The target was a tail assembly chaperone from Microbacterium sp. ZXX196, possibly a single domain of it, and the binder was a 125-residue nanobody.

Target sequence: MAETAKKRPQDHKPKAPEKVEITIGDRTVPGKKVVVDGIEVRVPDEALDDFELLDDIRGFQDAQDASRLPSLVRRLVGAEWKTVMDGLRDKETGRVGVERASTFVMDLFEALAPNS

Starting nanobody: QVQLQESGGGLVQAGGSLRLSCAASGRTDSLKEMGWFRQAPGKEREFVAAIRLRFGFTKYVDSVKGRFTISRDNSKNTVYLEMNSLKPEDTAVYYCGAAEEPSFSSDFGSAVDYWGQGTQVTVSS

In silico complex, binder last:
Amino acid sequence: MAETAKKRPQDHKPKAPEKVEITIGDRTVPGKKVVVDGIEVRVPDEALDDFELLDDIRGFQDAQDASRLPSLVRRLVGAEWKTVMDGLRDKETGRVGVERASTFVMDLFEALAPNS
Amino acid sequence: QVQLQESGGGLVQAGGSLRLSCAASGRTDSLKEMGWFRQAPGKEREFVAAIRLRFGFTKYVDSVKGRFTISRDNSKNTVYLEMNSLKPEDTAVYYCGAAEEPSFSSDFGSAVDYWGQGTQVTVSS
């Protein structure tokens, strides 16, 4: 196959989240495992039932307030924060870019939702 | 297999407003993102705004933030660009784009699967 053909994300899309069990402290809760931007992330189902997450999403979306992104990511990925930041980090600069983080959040949220 | 039809362009004085529409037809259930790009004479096409159709996440180029608003009506398979406080620098052909796979890369719409024919917006000083 032609290597230079545009690689469609559907080969690596996070469209069918795998149901998993996630250990949080001494609890085991249901959740989803997805791969977004090449990063494997486990998100507890309960993380989506979060009124403060909804507030962060509104600020990010309606006010275009990128300063909401760190809280958004932390609420969604919880203990996997370091893994996610390391995966998003630009190896040359050592920084996690705002545009990449924005895209990650949008992709993650859509990957976690059921198929429409 | 998706067709995009823009409308709403025209001539307007600086400070004025226009609303562009882009109606999608055909196999639209596969679309996940739609947006607007523009190309002024002698310049490369640039990203203006995009909206992800499922949850309505939006993105804008910095030069239009606070002035332009992208929105959608999924029941009509249509996205809109409300352009306020228009400047002569906004003069361009505005193109609607649509994608089956979302991409927020600012790289000139390389992920866009379908393009409209364009609608001219001219802002006089």

The site was a largely helical surface where the target's hydrophobic F60, M106 and F109 lay among acidic E99, D107 and E110 and polar Q61 and Q64. Loops near both termini flanked it. Residues are numbered sequentially along each chain, not by an antibody scheme. All structures and outcomes were computed, and none was measured experimentally. Each candidate was built on and compared with the incumbent, the best design so far.

## Candidate 1: F104D, S110N

In CDR3, F104 rested against the target's M106, and S110 grazed its K6. Together, F104D and S110N were predicted to be neutral for binding, so the starting design remained the incumbent. In a shifted pose, D104 formed a salt bridge with target R8, N110 brushed target residues E3 to K7, and binder T58 gained a hydrogen bond to the backbone of target Q61. The polar gains may have offset the lost hydrophobic contact.

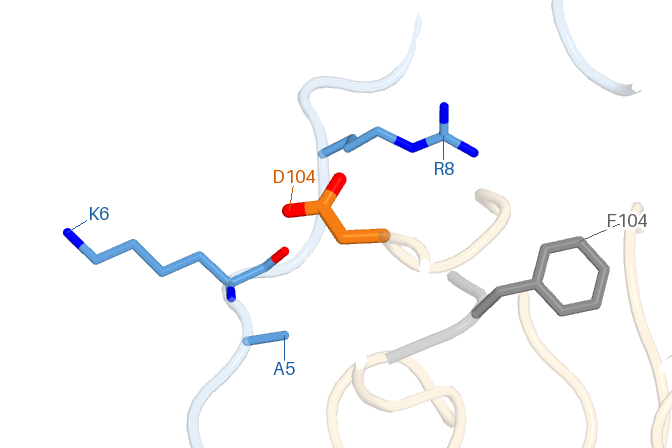
F104D near target A5, K6 and R8, with the old binder laid onto the new pose (old side chain gray, new one orange, target residues blue). Only one of the repeated predictions is pictured each time, with dashes for its possible hydrogen bonds; the description keeps to bonds found in a majority of the models.

## Candidate 2: G56H, E101Q

The backbone of G56 in CDR2 hydrogen-bonded to target Q61, while E101 in CDR3 formed a salt bridge with target K13. For this binder, G56H with E101Q was predicted to hinder binding, and the pair was dropped. No reliable pose emerged. Crowding at the former glycine or loss of the glutamate's charge could have been responsible.

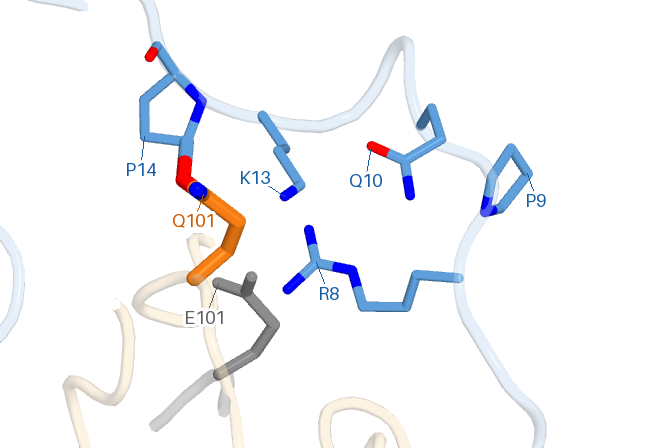
E101Q with target R8, P9, Q10, K13 and P14.

## Candidate 3: F57I

F57 in CDR2 lay against the target's F60, M106 and F109, with a backbone hydrogen bond to its Q61. The modelled interaction of the F57I variant lost a great deal of strength against the incumbent, and the mutation was discarded. The complex could not be placed with confidence. Isoleucine is also hydrophobic, so the patch probably required the reach and flat face of the phenyl ring.

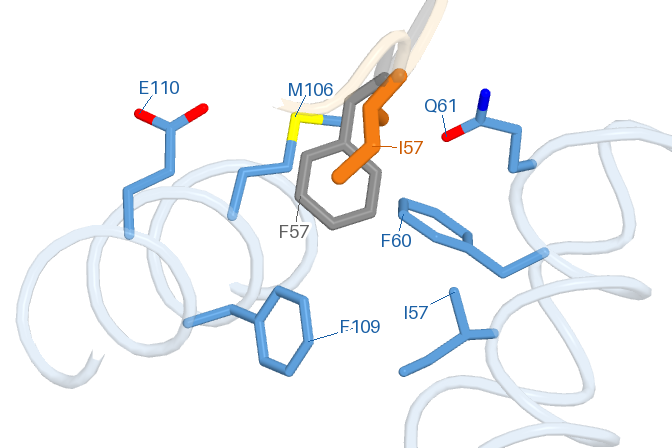
F57I laid onto the earlier design's pose, with target I57, F60, Q61, M106, F109 and E110.

## Candidate 4: F55L

F55, also in CDR2, contacted target E110 and A113. F55L was predicted to be favorable for binding and became the incumbent. The pose moved, setting L55 against target F109 and E110, and the backbone of binder S106 gained a hydrogen bond to target E99. Binder R54, G56 and E101 gave up contacts with target A113, Q61 and K13, respectively. The smaller leucine may have fitted the edge of the hydrophobic patch better.

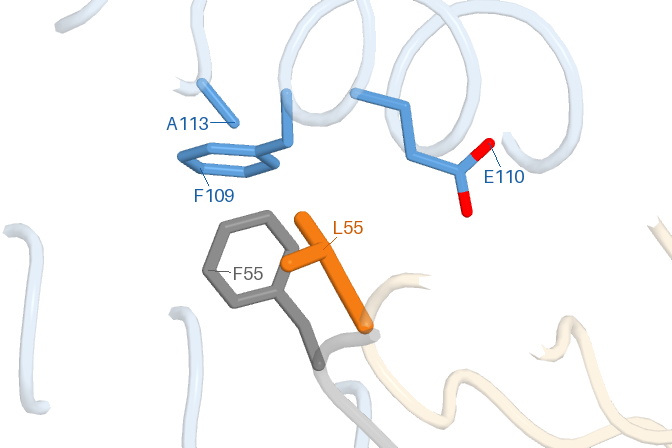
F55L beside target F109, E110 and A113.

## Candidate 5: K32H, R52L, E101H

K32 in CDR1 had no consistent contact, and E101 now only skimmed target R8 and Q10. R52 in CDR2 leaned on target M106 and E110 and formed salt bridges with D107 and E110. For this binder, K32H, R52L and E101H together were predicted to hinder binding severely and were dropped. No credible pose was found. Leucine cannot pair with carboxylates, which made R52L the likeliest cause, though it was not isolated.

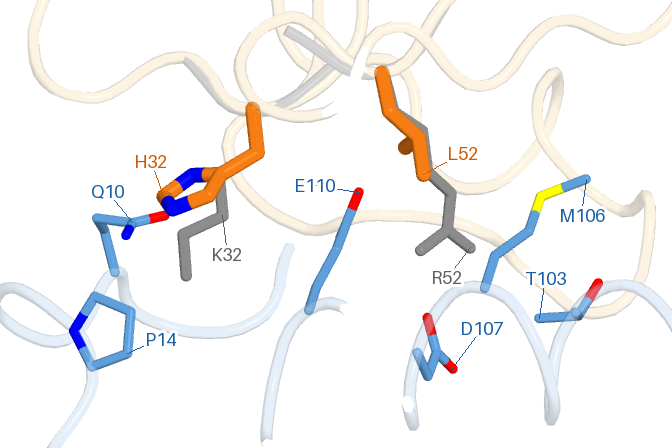
R52L and K32H laid onto the earlier design's pose, with target Q10, P14, T103, M106, D107 and E110.

## Candidate 6: G109Q

G109 in CDR3 had no lasting contact with the target. The G109Q variant roughly kept the incumbent's computed interaction strength and was not adopted. Glutamine found no partner either, suggesting that this position lay outside the interface.

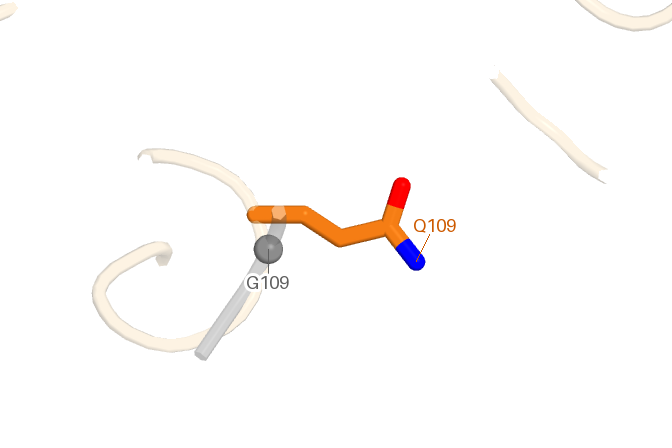
G109Q, with no target residue close enough to be drawn.

## Candidate 7: T58H, S105G, S110P

T58 in CDR2 hydrogen-bonded to target Q61 and Q64. In CDR3, S105 grazed target E99, and S110 had no regular partner. T58H, S105G and S110P were jointly predicted to be favorable for binding, and all were carried forward.

H58 packed against target Q61 and hydrogen-bonded to both its side chain and backbone, while the bond to Q64 disappeared. G105 still grazed target E99, P110 brushed target A5 and K6, and binder S106 lost its bond to E99. Imidazole offers both a flat surface and hydrogen-bonding groups, a plausible match for glutamine, but the gain could not be assigned to one mutation.

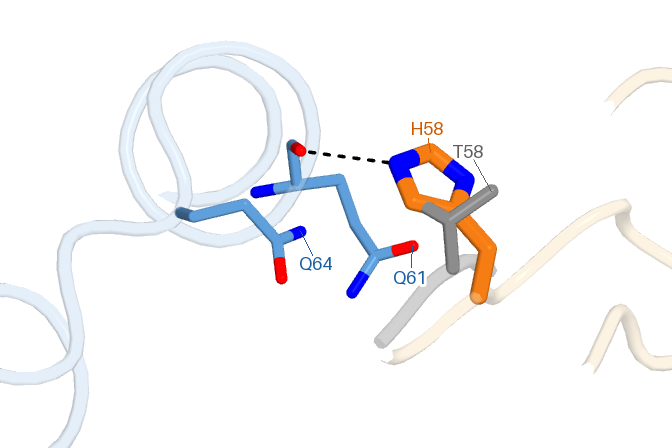
T58H with target Q61 and Q64.

## Candidate 8: G105H

G105 made only marginal contact with target E99. For this binder, G105H was computed to be binding-neutral, and the incumbent stood. The pose shifted and H105 hydrogen-bonded to E99. That bond may have done little more than replace bonds to water.

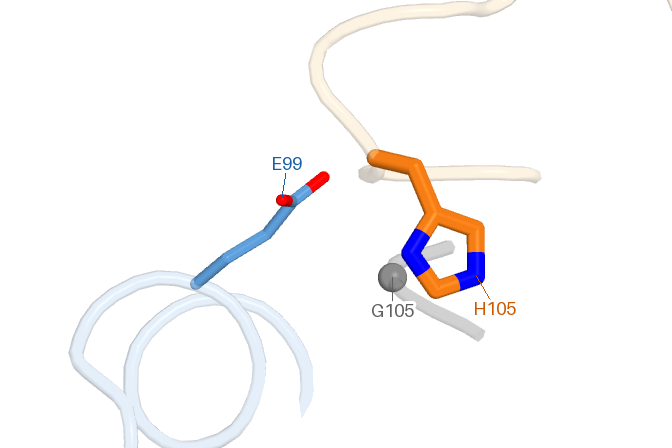
G105H next to target E99.

## Candidate 9: F57H, E101G, A111E

F57 sat against target F60, Q61, M106 and F109. In CDR3, E101 lightly touched target Q10, and A111 skimmed target A5, K6 and R8. With F57H, E101G and A111E, the modelled interaction lost much of the incumbent's strength, and the set was rejected. There was no dependable pose. A smaller, polar ring probably suited the hydrophobic patch poorly, in line with F57I, although the other mutations may have contributed.

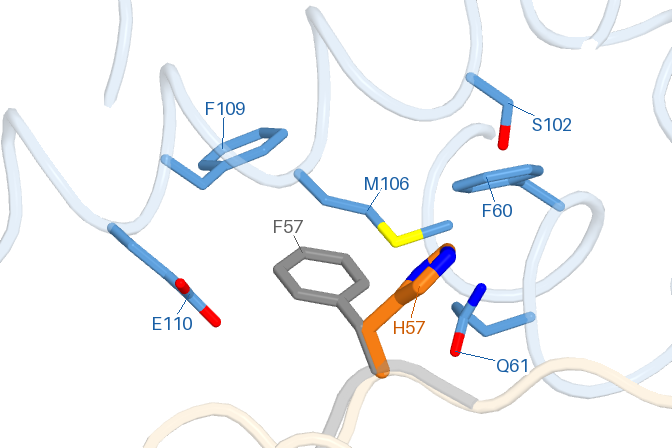
F57H laid onto the earlier design's pose, with target F60, Q61, S102, M106, F109 and E110.

## Candidate 10: P102N, F104R

Neither P102 nor F104 in CDR3 held a persistent target contact at this stage. P102N with F104R was predicted to be favorable for binding, and this candidate became the incumbent.

N102 only brushed target K6, R8 and Q10, and R104 had no stable partner. However, the pose shifted: binder K32 formed a salt bridge with target D107, and the backbone of H58 bonded to target Q64. The binder's own D107 also approached target E99, a like-charge pairing. The benefit seemed indirect, perhaps arising from a reshaped CDR3.

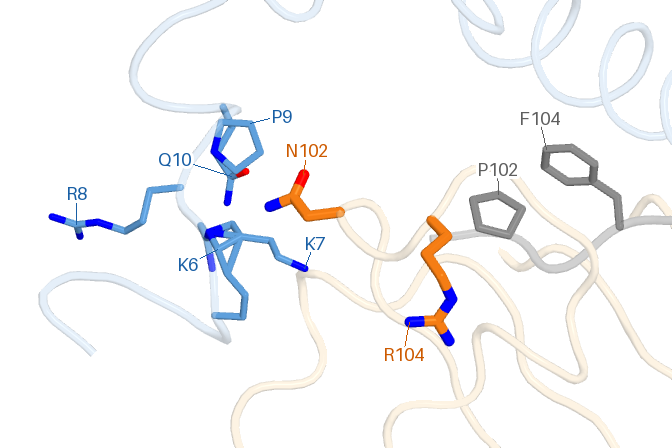
P102N and F104R near target K6, K7, R8, P9 and Q10, with the old binder laid onto the new pose.

## Candidate 11: R27T, L55M, Y114H

L55 now contacted target F109, E110 and A113, while R27 in CDR1 and Y114 in CDR3 had no steady partners. For this binder, R27T, L55M and Y114H together were predicted to hinder binding and were not kept. In an altered pose, M55 retained F109 and E110 but not A113, and T27 and H114 stayed unengaged. Flexible methionine may have fitted less snugly, or the other mutations may have disturbed their loops.

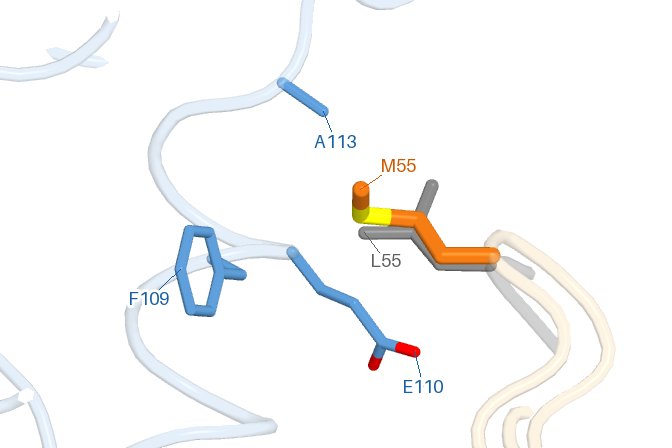
L55M beside target F109, E110 and A113.

## Candidate 12: N102P

N102 lay in light contact with target K6, R8 and Q10, and N102P restored the original residue. The variant's computed interaction lost strength sharply against the incumbent, so asparagine stayed. The pose changed, leaving P102 just touching target D107. Binder K32 lost its salt bridge, and H58 lost its backbone bond to target Q64. With R104 present, position 102 thus mattered despite its sparse contacts, possibly because proline restricted the loop's backbone.

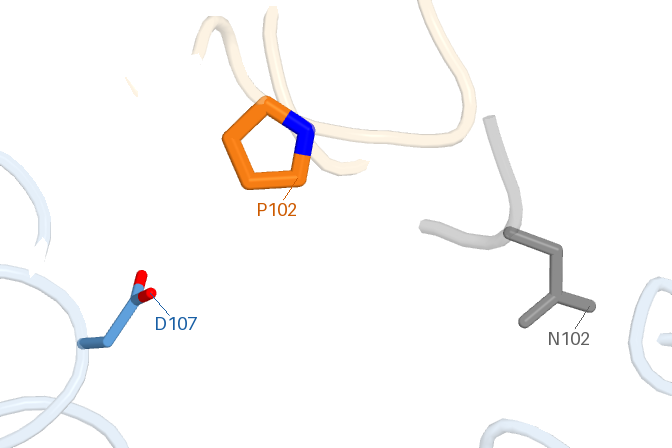
N102P near target D107, with the old binder laid onto the new pose.

## Candidate 13: K32R, N102P, G109Q

K32 paired with target D107, N102 skimmed the target's N-terminal loop, and G109 had no consistent contact. K32R, N102P and G109Q together were predicted to be strongly unfavorable for binding and were discarded.

In the shifted pose, R32 paired with target E110, P102 grazed that same residue, and Q109 remained free. Binder F57 regained target F60, H58 traded its backbone bond to target Q64 for a side-chain one, and framework K65 left Q64. N102P alone had caused a similarly large predicted loss and probably accounted for this one.

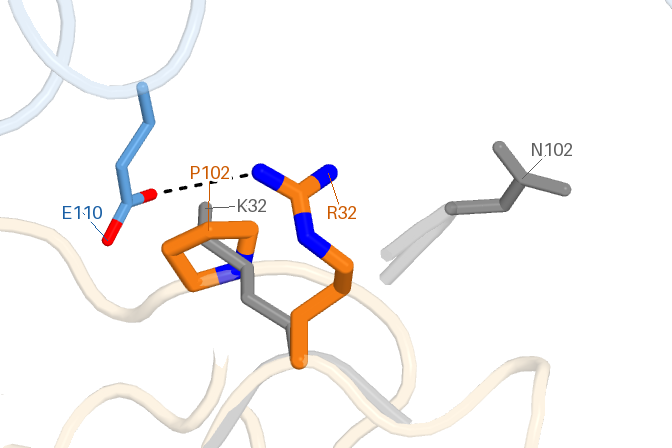
N102P and K32R near target E110, with the old binder laid onto the new pose.

## Candidate 14: G109Q

G109 still had no regular partner when G109Q was tried alone on this incumbent. For this binder, the mutation was predicted to be binding-neutral and was not retained.

Q109 stayed unengaged, but the pose moved and binder N102 hydrogen-bonded to target E110. The K32 salt bridge, the packing of R52 on target E110 and the H58 backbone bond to target Q64 all disappeared. These contacts therefore appeared replaceable, and their loss alone might not explain the effect of N102P.

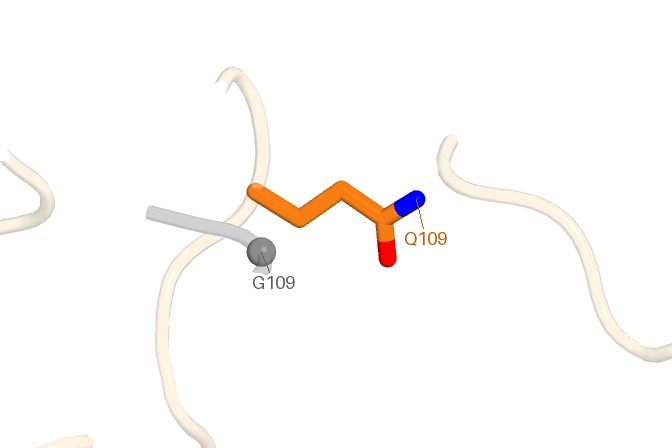
G109Q, with no target residue near enough to be shown.

## Candidate 15: R54N

R54 in CDR2 rested on target E110 and hydrogen-bonded to the backbones of E110, A113 and P114. The modelled interaction of the R54N variant lost strength against the incumbent, so arginine was kept. N54 still touched E110, but the hydrogen bonds were gone, and the shifted pose also lacked the K32 salt bridge. Asparagine was probably too short to reach the backbone carbonyls at the end of the target's helix.

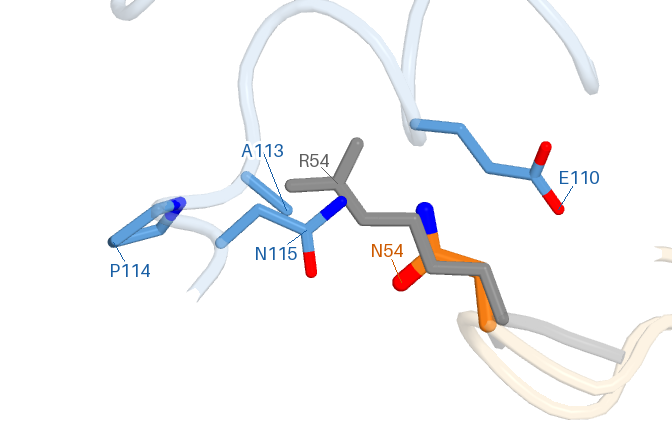
R54N with target E110, A113, P114 and N115.

## Candidate 16: R52S, G56T, S103N

R52 lay against target M106 and E110 and paired with D107 and E110. G56 grazed target Q61, and S103 in CDR3 grazed target K7. R52S, G56T and S103N together were predicted to be highly unfavorable for binding and were rejected. No convincing pose resulted. Serine lacks arginine's charge and reach, a likely cause, though threonine may also have strained the backbone at position 56.

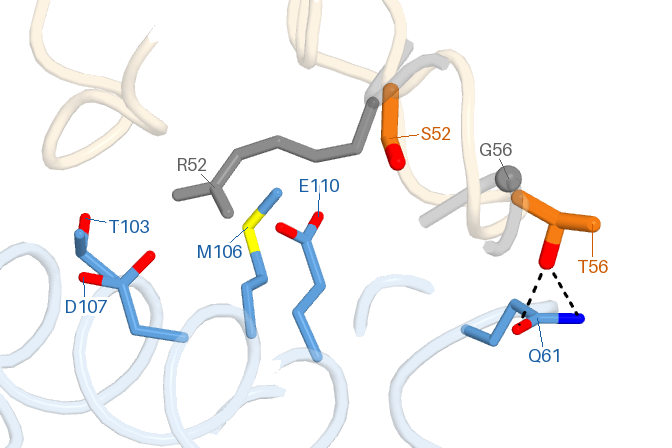
R52S and G56T laid onto the earlier design's pose, with target Q61, T103, M106, D107 and E110.

## What the predictions favored

Candidate 10 was the best design overall, carrying F55L, T58H, P102N, F104R, S105G and S110P. It was predicted to bind far better than the starting nanobody, with moderate confidence in the modelled interface.

Final nanobody: QVQLQESGGGLVQAGGSLRLSCAASGRTDSLKEMGWFRQAPGKEREFVAAIRLRLGFHKYVDSVKGRFTISRDNSKNTVYLEMNSLKPEDTAVYYCGAAEENSRGSDFGPAVDYWGQGTQVTVSS

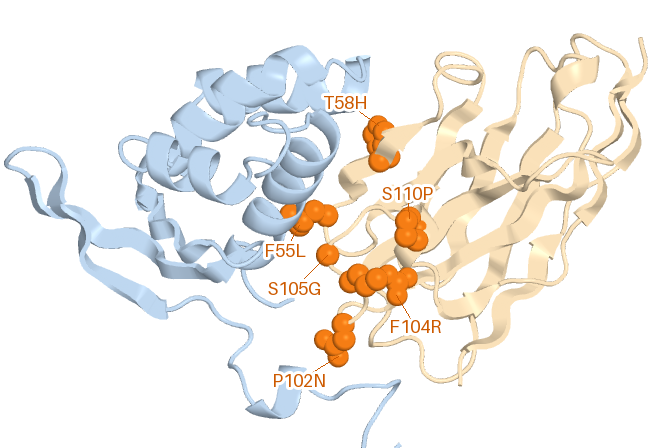
The whole final complex, with the target pale blue, the binder pale orange and side chains that differ from the start as orange spheres.

CDR2 carried most of the interface. The predictions favored phenylalanine at binder position 57 against target M106 and F109, with leucine at 55 alongside. They favored long, positive side chains around that core: R52 for target D107 and E110, and R54 for the backbone at the helix end. Binder K32 and K59 added salt bridges to target D107 and E99. H58 suited target Q61, though it was never tested alone, and framework Y60 and K65 rested on target Q64.

In CDR3, the predictions favored asparagine at 102, apparently for loop shape, while positions 105 and 109 tolerated larger residues without benefit. They argued against returning proline to 102, shortening R54 or replacing the ring of F57. Less directly, since the evidence came from combined mutations, they also argued against removing the charge of R52 or enlarging G56.